Swapping residues at the interface with a Halteria grandinella prolyl 4-hydroxylase

The target is the prolyl 4-hydroxylase alpha subunit Fe(2+) 2OG dioxygenase domain-containing protein from Halteria grandinella.

Target sequence: MYSDKIVSQLKGNPVGQYDYTAPGQVPSEVVEKLIEYTEAQYKLSPTKEDDFKYQLLKKELIQLIGQDIFDKLASLFGVQVDEILLRRCEAHGKFINFHTDVSKKTLQVALNDNYEGGKLVYLTEGRVFAPERPTGSITIHSDDIVHGVTKLESGVRYGLFLLNKNN

Starting binder sequence: STFEFVLDEGLTLDELQEQVMEIVTEFKDFDYKSFLIITLYFIGYYNVVVEALEEAEDEEEKEILEESIDQLEIIIKILKEVVEEAKQ

This is the structural model for those sequences.
């Protein structure tokens, strides 16, 4: 066991902030609506990109998930929601190198877990780790945490993102 | 489907090398710049541990910090070799 002093130093002055919220914060029927909407927008896309991103208006998200769930997400996020994205990634042997985000804070909702690879990996607190991301779970990270995504080996990976661009 | 690497007390050299190689295997598709970032991250952590050792007054804490420093030196050496190989 590392001493309490080392653990406290890493937690008190980490290279970025990471938070995880247990599954069940976003109900499965709401997750299914988000996936269905993402697929509908993907089918309408003229380019059909392997990493498809669709920007939502706040009112569009509220129509999809309801006011109560939106308020829960906004409360967990704790900062202004400046941008909302739905994301659809196909397995094409791509990965995302370790980086820090331009956005000041990011909240991600895992909309599915029936894919292989595509692990979200963080470098913080003296650790290298990929948290579990079951369907409906939430991760939140600040712009100073180094992270990446491993190669998506098979399947399609769906996500909902809330971004803060300004403090 | 989870992955985590954390320093543990009392690891043998072989056990430590195996744990570092789990990082390499997990990220085998990443380029050398990604392994350089991981290496630099552990160098930064090494400096934090050195500063903590300088401030430590408890002998048990000092021993833990000294072991962490030894382990981090090994980790950094292995990762530097991985970076050099990945440049090819």
């Amino acid at each position: 066991m590392y001493s309490d002093k080392i653990v406290s130093q890493l937690k008190g002055n980490p290279v970025g902030q990471y938070d995880y919220t247990a599954p069940g914060q976003v109900p499965s029927e709401v997750v299914e609506k988000l996936i269905e909407y993402t697929e509908a927008q993907y089918k309408l896309s003229p380019t059909k990109e392997d990493d498809f991103k669709y920007q939502l208006l706040k009112k569009e998200l509220i129509q999809l998930i309801g006011q109560d769930i939106f308020d829960k997400l906004a409360s967990l996020f704790g900062v202004q929601v400046d941008e909302i994205l739905l994301r659809r990634c196909e397995a094409h042997g791509k990965f995302i190198n370790f980086h820090t985000d331009v956005s000041k804070k990011t909240l991600q909702v895992a909309l599915n877990d029936n894919y292989e690879g595509g692990k979200l990996v963080y470098l913080t607190e003296g650790r290298v780790f990929a948290p579990e991301r079951p369907t409906g779970s939430i991760t939140i990270h600040s712009d100073d945490i180094v992270h990446g995504v491993t190669k998506l080996e098979s399947g399609v990976r769906y996500g909902l993102f809330l971004l803060n661009k300004n403090n | 489907s989870t992955f985590e690497f954390v320093l543990d007390e009392g690891l043998t050299l072989d056990e430590l090398q195996e744990q570092v190689m789990e990082i390499v295997t997990e990220f085998k598709d990443f380029d050398y710049k990604s392994f350089l970032i991981i290496t630099l991250y552990f160098i930064g952590y090494y400096n934090v541990v050195v500063e903590a050792l300088e401030e430590a007054e408890d002998e048990e804490e000092k021993e833990i910090l000294e072991e962490s420093i030894d382990q981090l030196e090994i980790i950094i050496k292995i990762l530097k070799e991985v970076v050099e190989e990945a440049k090819q």

Every structure and every effect on binding described here comes from computation, not from a laboratory measurement.

What does leucine in place of Tyr41 do to the strength of the complex? The incumbent, meaning the best design so far, is the starting binder. Its Tyr41, on the second helix, packs against the target's Val15, Leu123, Thr124 and Gly126, and its side chain hydrogen-bonds to the backbone of Thr124 and Gly126. The swap is predicted to weaken the complex, so tyrosine stays. The model offers no reliable placement for Leu41. A likely reason is that leucine has neither the aromatic ring nor the hydroxyl.

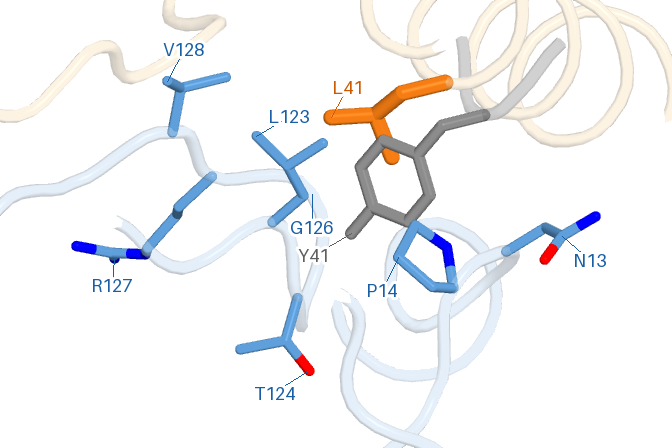
Leucine in place of the binder's Tyr41, with the old side chain in gray, the new one in orange and target residues including Leu123, Thr124 and Gly126 in blue. The close-ups each come from a single predicted structure, whose polar contacts are dashed; only those that persist from model to model count as bonds in the text.

Are isoleucine in place of Ser34 and glutamine in place of Glu55, made together, an upgrade? Both sit on the second helix. Ser34 hydrogen-bonds to the target's Asn97 and rests on Phe98, while Glu55 has no steady contact with the target. No, a predicted downgrade, and neither swap is kept. The new contacts can't be read with confidence. Isoleucine cannot replace serine's side-chain hydrogen bond, which may be part of the cost, though the two swaps are not separated.

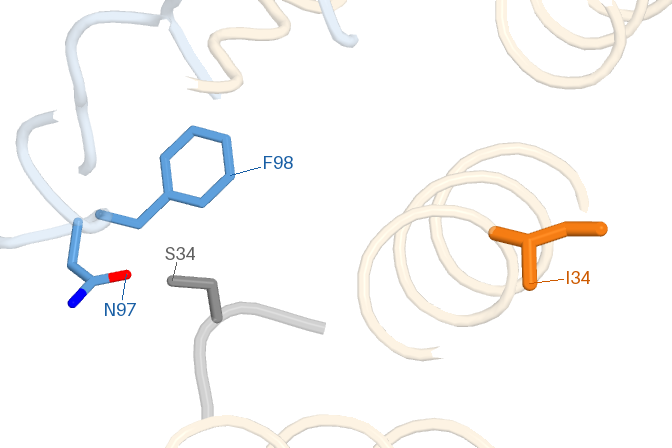
Isoleucine in place of the binder's Ser34, laid onto the earlier design's pose, with the target's Asn97 and Phe98.

Does aspartate in place of Glu26 compromise binding relative to the incumbent? Glu26, on the first helix, packs on the target's Lys119 and forms a salt bridge with it. Yes, the prediction is that it compromises binding, and glutamate stays. Asp26 has no trustworthy modelled position. Since the charge is unchanged, the shorter side chain is the probable culprit: it may not reach the lysine as well.

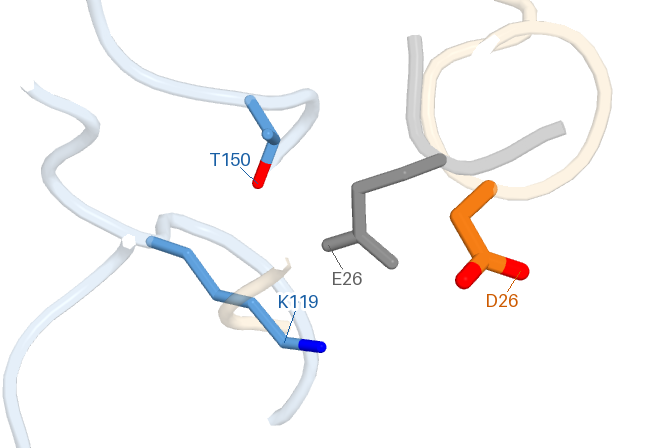
Aspartate in place of the binder's Glu26, laid onto the earlier design's pose, with the target's Lys119 and Thr150.

Tell me whether phenylalanine in place of Tyr41, together with alanine in place of Ile64, leaves the binder binding the target better or worse than the incumbent. Tyr41 has the contacts described above; Ile64, on the third helix, has no steady contact with the target. Better, by prediction, so both swaps are carried forward. Phe41 packs on the target's Leu123, Thr124, Gly126, Arg127 and Val128, and the tyrosine's hydrogen bonds are gone. Perhaps a ring without a polar group suits this largely greasy patch, but Ala64 came along too and could share the credit.

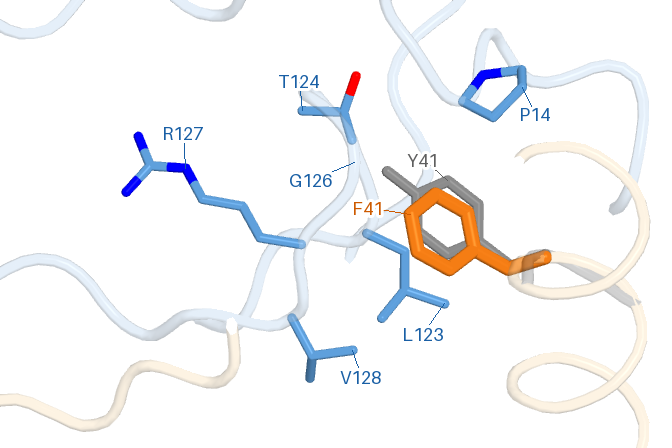
Phenylalanine in place of the binder's Tyr41, with the old binder laid onto the new pose and target residues including Leu123, Arg127 and Val128.

What does isoleucine in place of Phe41 do to the strength of the complex? Phe41 now covers the run of target residues from Leu123 to Val128 just listed. The swap is predicted to weaken the complex severely, and phenylalanine stays. No dependable contacts emerge for Ile41. Isoleucine is greasy too, so the loss probably comes from giving up the broad, flat ring.

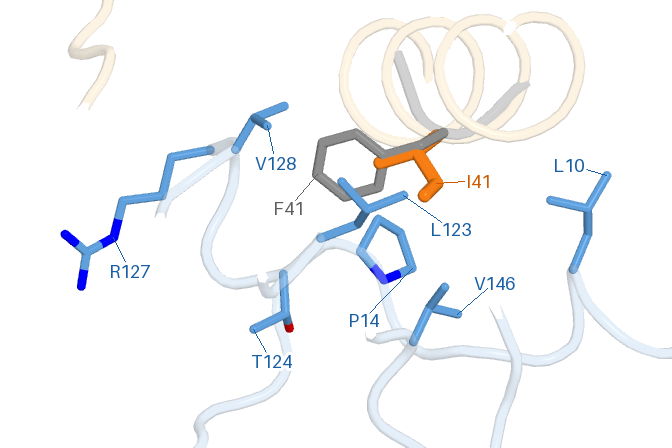
Isoleucine in place of the binder's Phe41, laid onto the earlier design's pose, with target residues including Leu123, Arg127 and Val128.

Is this set of four an upgrade: methionine in place of Phe3, glutamate in place of Asp29, leucine in place of Phe30 and tyrosine in place of Phe41? Phe3, on the binder's strand, packs on the target's Val128 while its backbone hydrogen-bonds to Ala130. In the loop after the first helix, Asp29 packs on Lys151 but lies near the like-charged Glu153, and Phe30 packs on Phe95, Phe98 and Thr150. Phe41 is as before. No, a steep predicted downgrade, and all four are dropped. None of the new side chains is placed with confidence. The set removes three phenylalanines at once, which may be what hurts, but no single swap can be blamed.

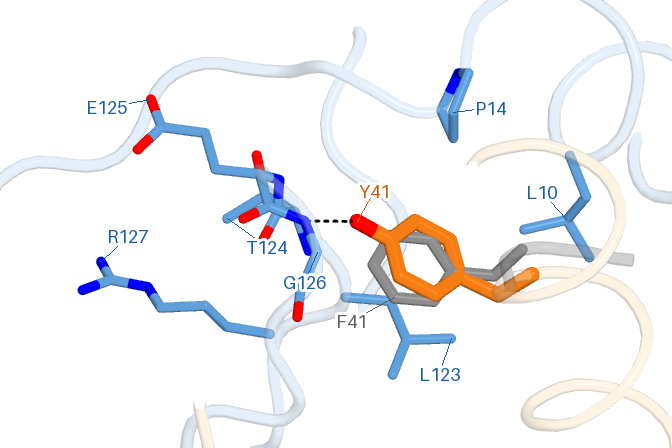
Tyrosine in place of the binder's Phe41, with target residues including Leu123, Thr124 and Gly126.

Do aspartate in place of Phe5, threonine in place of Glu26, phenylalanine in place of Ile38 and leucine in place of Tyr45 together compromise binding relative to the incumbent? Phe5, on the strand, hydrogen-bonds through its backbone to the target's Val128. Glu26 holds its salt bridge with Lys119. On the second helix, Ile38 packs on Phe98 and Tyr45 on Gly126. Yes, they are predicted to compromise it badly, and the incumbent is unchanged. The model is unsure of the resulting interface. Threonine cannot form the salt bridge with Lys119, a plausible contribution among four entangled swaps.

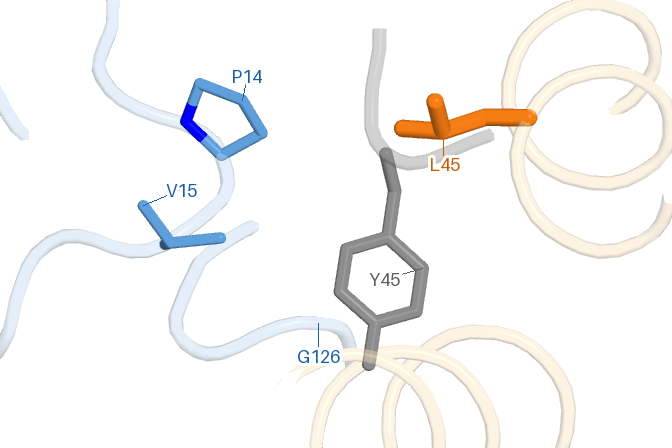
Leucine in place of the binder's Tyr45, laid onto the earlier design's pose, with the target's Pro14, Val15 and Gly126.

Tell me whether glutamate in place of Thr25 leaves the binder binding the target better or worse than the incumbent. Thr25, on the first helix, has no steady contact with the target. Neither; predicted binding looks about equal, and threonine stays. Glu25 finds no steady partner on the target either, which fits the flat result. Nearby, the binder's Lys28 loses a salt bridge with the target's Glu153, apparently at little cost.

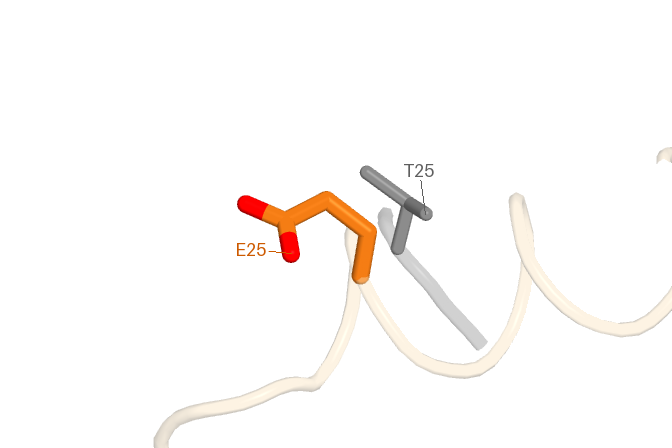
Glutamate in place of the binder's Thr25, with no target residue close enough to be drawn.

What does leucine in place of Ile23 do to the strength of the complex? Ile23, on the first helix, only grazes the target's Val128. Nothing notable, according to the prediction, and isoleucine stays. Leu23 does pack on Val128, but Phe3 loses its packing there, Phe27 loses Phe98, and Lys28 loses Glu153. The two side chains are similar in size and greasiness, so a small effect is unsurprising.

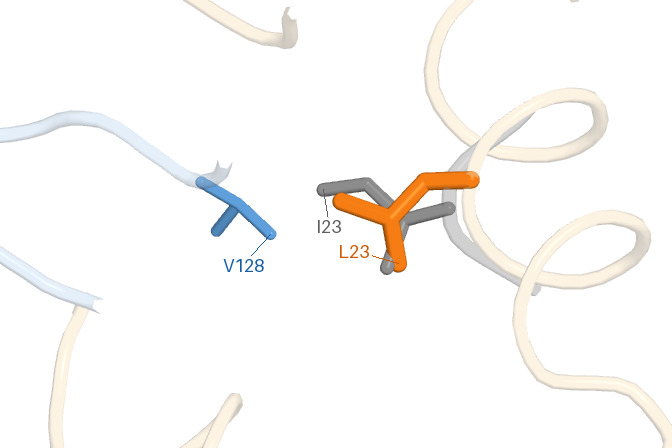
Leucine in place of the binder's Ile23, with the target's Val128.

Is a set of asparagine in place of Gly10, tyrosine in place of Val48, lysine in place of Ala52 and glutamine in place of Lys80 an upgrade? Gly10 is in a loop, Val48 and Ala52 are on the second helix, and Lys80 is on the third. None has a steady contact with the target. Yes, a large predicted upgrade, and all four are carried forward. Tyr48 now packs on the target's Val15, while the other three still touch nothing steadily. Elsewhere, Leu40 gains Val7, and Tyr45 gains Pro14 and Glu125; Lys28 again loses Glu153. The larger, aromatic Tyr48 may help by covering more of the target, but the gain belongs to the set.

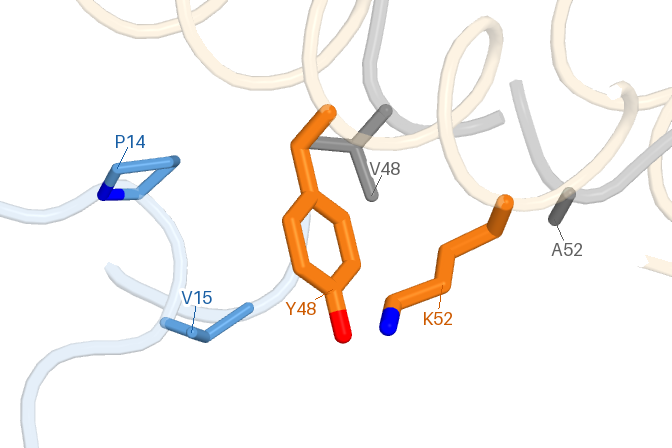
Tyrosine in place of the binder's Val48 and lysine in place of Ala52, with the target's Pro14 and Val15.

Do threonine in place of Glu4, glutamate in place of Val6, tyrosine in place of Phe41 and lysine in place of Glu66 compromise binding relative to the incumbent? Glu4, on the strand, forms a salt bridge with the target's Arg127 and packs on Phe129; Val6, in the loop that follows, packs on Arg127. Phe41 packs on Pro14, Leu123, Thr124 and Gly126. Glu66, on the third helix, touches nothing steadily. Yes, the set is predicted to compromise binding, and none of it is kept. Thr4 keeps only Phe129, while Glu6 takes over the salt bridge with Arg127. Tyr41 regains side-chain hydrogen bonds, now to the backbone of Pro14, Thr124, Glu125 and Gly126. The contacts look respectable, so they don't explain the loss.

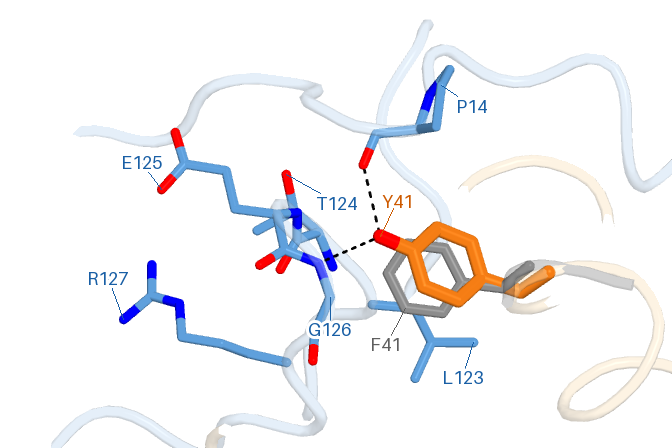
Tyrosine in place of the binder's Phe41, with target residues including Pro14, Thr124 and Gly126.

Tell me whether glutamate in place of Phe30, arginine in place of Leu36, leucine in place of Ile38 and arginine in place of Lys87 leave the binder binding the target better or worse than the incumbent. Phe30 packs on the target's Phe95, Phe98 and Thr150, Leu36 on Tyr2, and Ile38 on Phe98 and Leu123. Lys87, near the end of the third helix, has no steady contact. Much worse, by prediction, so the incumbent stands. The new contacts are too uncertain to interpret. Placing a charged glutamate beside two target phenylalanines is a likely problem, though the others may contribute.

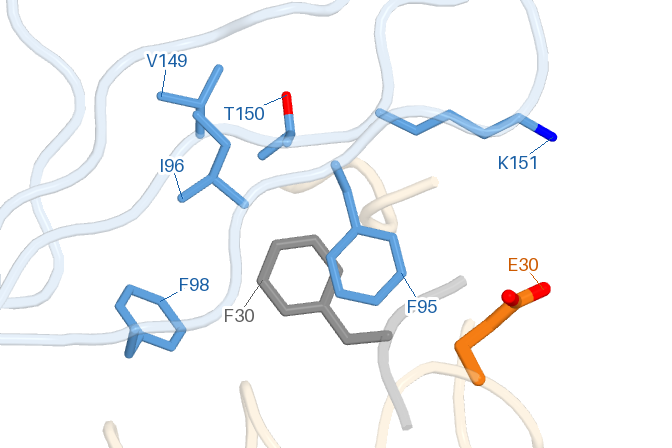
Glutamate in place of the binder's Phe30, laid onto the earlier design's pose, with target residues including Phe95, Phe98 and Lys151.

What do alanine in place of Phe5, tyrosine in place of Ile38, arginine in place of Tyr45 and arginine in place of Lys87 do to the strength of the complex? Phe5 packs on the target's Val128 and hydrogen-bonds to it through its backbone. Ile38 packs on Phe98 and Leu123, and Tyr45 on Pro14, Val15, Glu125 and Gly126. Lys87 is still without a steady contact. They are predicted to weaken it greatly, and all four are dropped. Again, no clear interface can be read. Losing the aromatic rings at 5 and 45 may matter, but the set cannot be untangled.

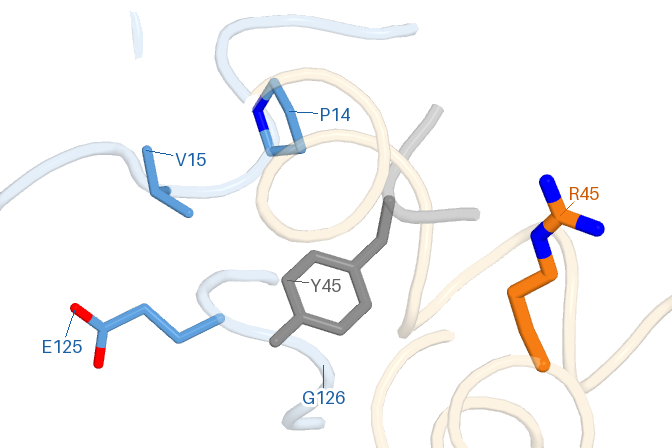
Arginine in place of the binder's Tyr45, laid onto the earlier design's pose, with the target's Pro14, Val15, Glu125 and Gly126.

Is leucine in place of Phe5, paired with aspartate in place of Glu26, an upgrade? Phe5 has the Val128 contacts just described, and Glu26 its salt bridge with Lys119. No, a marked predicted downgrade, and both originals stay. Leu5 keeps the backbone hydrogen bond but loses the packing on Val128, and Asp26 has no steady contact at all. The shorter acid losing its lysine is a reasonable partial explanation. Elsewhere, Glu4 gains packing on Arg127 and Phe41 on Val128, while Leu40 loses Leu10 and Tyr45 loses Pro14.

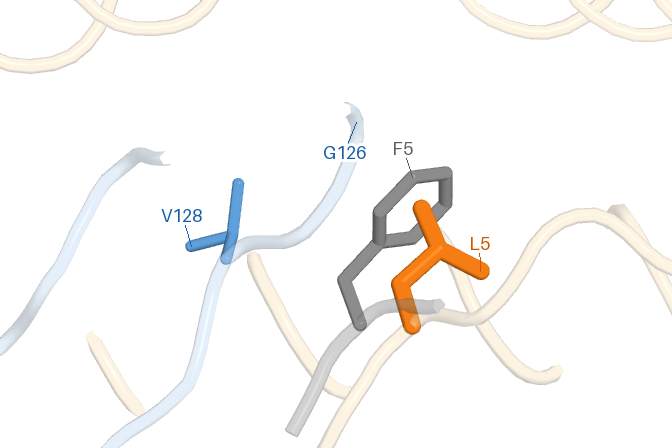
Leucine in place of the binder's Phe5, with the target's Gly126 and Val128.

Does glutamate in place of Leu36 compromise binding relative to the incumbent? Leu36, on the second helix, packs on the target's Tyr2. No, it's a large predicted improvement, and Glu36 is carried forward. Glu36 itself has no steady contact. Around it, Ile37 trades Leu10 for Lys11, Leu40 trades Val7 for Gln9, Ile43 gains Ile6, and Tyr45 loses Pro14. This reshuffling doesn't clearly account for so large a gain.

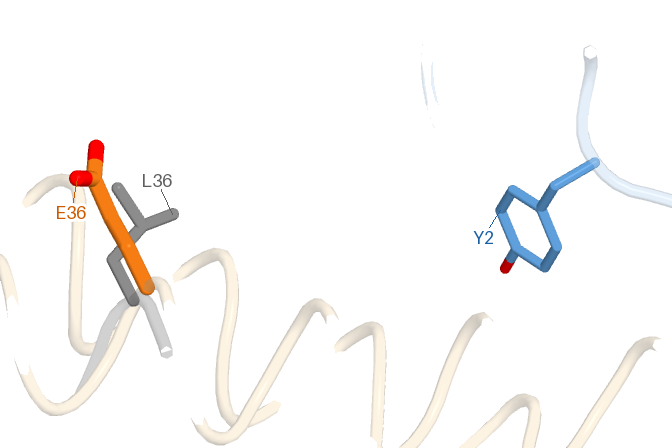
Glutamate in place of the binder's Leu36, with the target's Tyr2.

Tell me whether tryptophan in place of Phe3 leaves the binder binding the target better or worse than the incumbent. Phe3 packs on the target's Val128, and its backbone hydrogen-bonds to Ala130. Much worse, by prediction, and phenylalanine stays. Trp3 keeps both contacts, while Phe30 loses its packing on Val149. Tryptophan's greater bulk may be more than this spot can take.

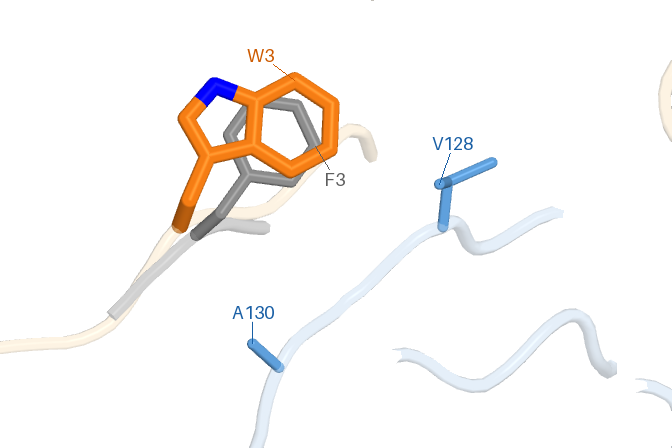
Tryptophan in place of the binder's Phe3, with the target's Val128 and Ala130.

What do asparagine in place of Asp8 and tyrosine in place of Leu65 do to the strength of the complex? Asp8 lies in the loop after the strand and Leu65 on the third helix; neither has a steady contact with the target. Together they are predicted to weaken it greatly, and both are dropped. The new residues touch nothing steadily either, but Ile37 loses Lys11, Leu40 loses Gln9 and Ile43 loses Ile6. Why swaps away from the interface should cost so much is not clear from the contacts.

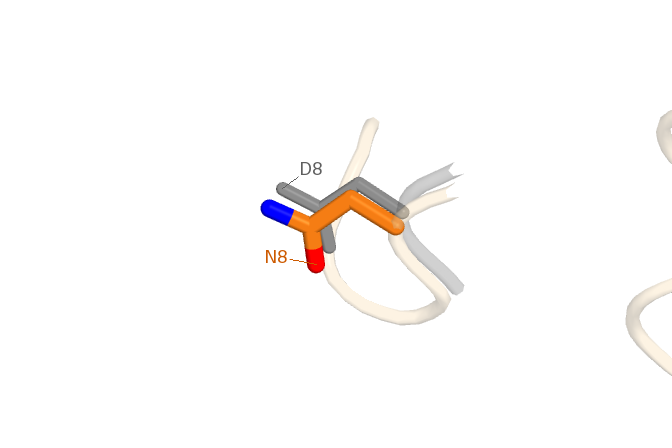
Asparagine in place of the binder's Asp8, with no target residue close enough to be drawn.

The best design overall is therefore the one with Glu36, which also carries Phe41, Ala64, Asn10, Tyr48, Lys52 and Gln80. It is predicted to bind far better than the starting binder.

Best binder sequence: STFEFVLDENLTLDELQEQVMEIVTEFKDFDYKSFEIITLFFIGYYNYVVEKLEEAEDEEEKEALEESIDQLEIIIKILQEVVEEAKQ

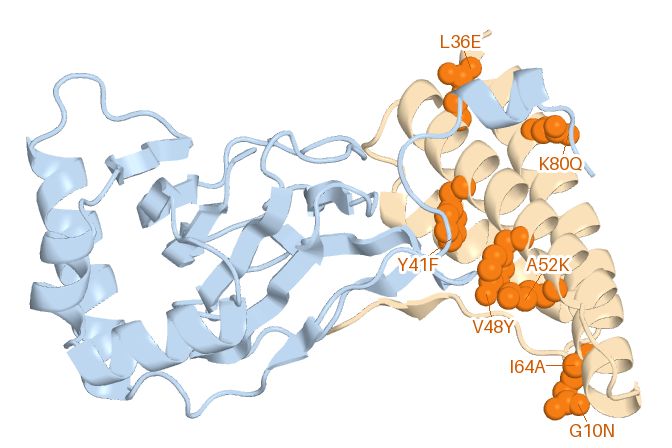
The whole final complex, with the target in pale blue, the binder in pale orange and the side chains that differ from the start as orange spheres.

What does this target want from a binder? The predictions favor an aromatic, greasy contact at position 41, against the target's Leu123 to Arg127 stretch. Leucine and isoleucine each fare worse there on their own. Phenylalanine looks preferable to tyrosine, although every direct exchange between those two came with other swaps.

On the strand, the predictions favor phenylalanine at position 3, where tryptophan alone is costly. Phenylalanine at 5 and 30, isoleucine at 38 and tyrosine at 45 also look worth keeping beside the target's greasy and aromatic residues, but their replacements were only tried in sets. Tyr48 arrived in a set that helped, and it adds contact with Val15.

For charge and polarity, position 26 wants glutamate facing the target's Lys119; aspartate alone is predicted to be worse. Glu4 facing Arg127 and Ser34 facing Asn97 are sensible to keep, with less certainty. Position 36 favors glutamate over leucine, even without a steady contact. Positions 23 and 25 tolerate the similar or exposed swaps tried, and the salt bridge from Lys28 to Glu153 can vanish without a predicted penalty.

What to avoid, then, is trimming the aromatic contacts, shortening the acid at 26, or overfilling position 3. Swaps far from the target also deserve caution: the pair at 8 and 65 is predicted to be costly without touching it. Counting contacts alone is a poor guide here.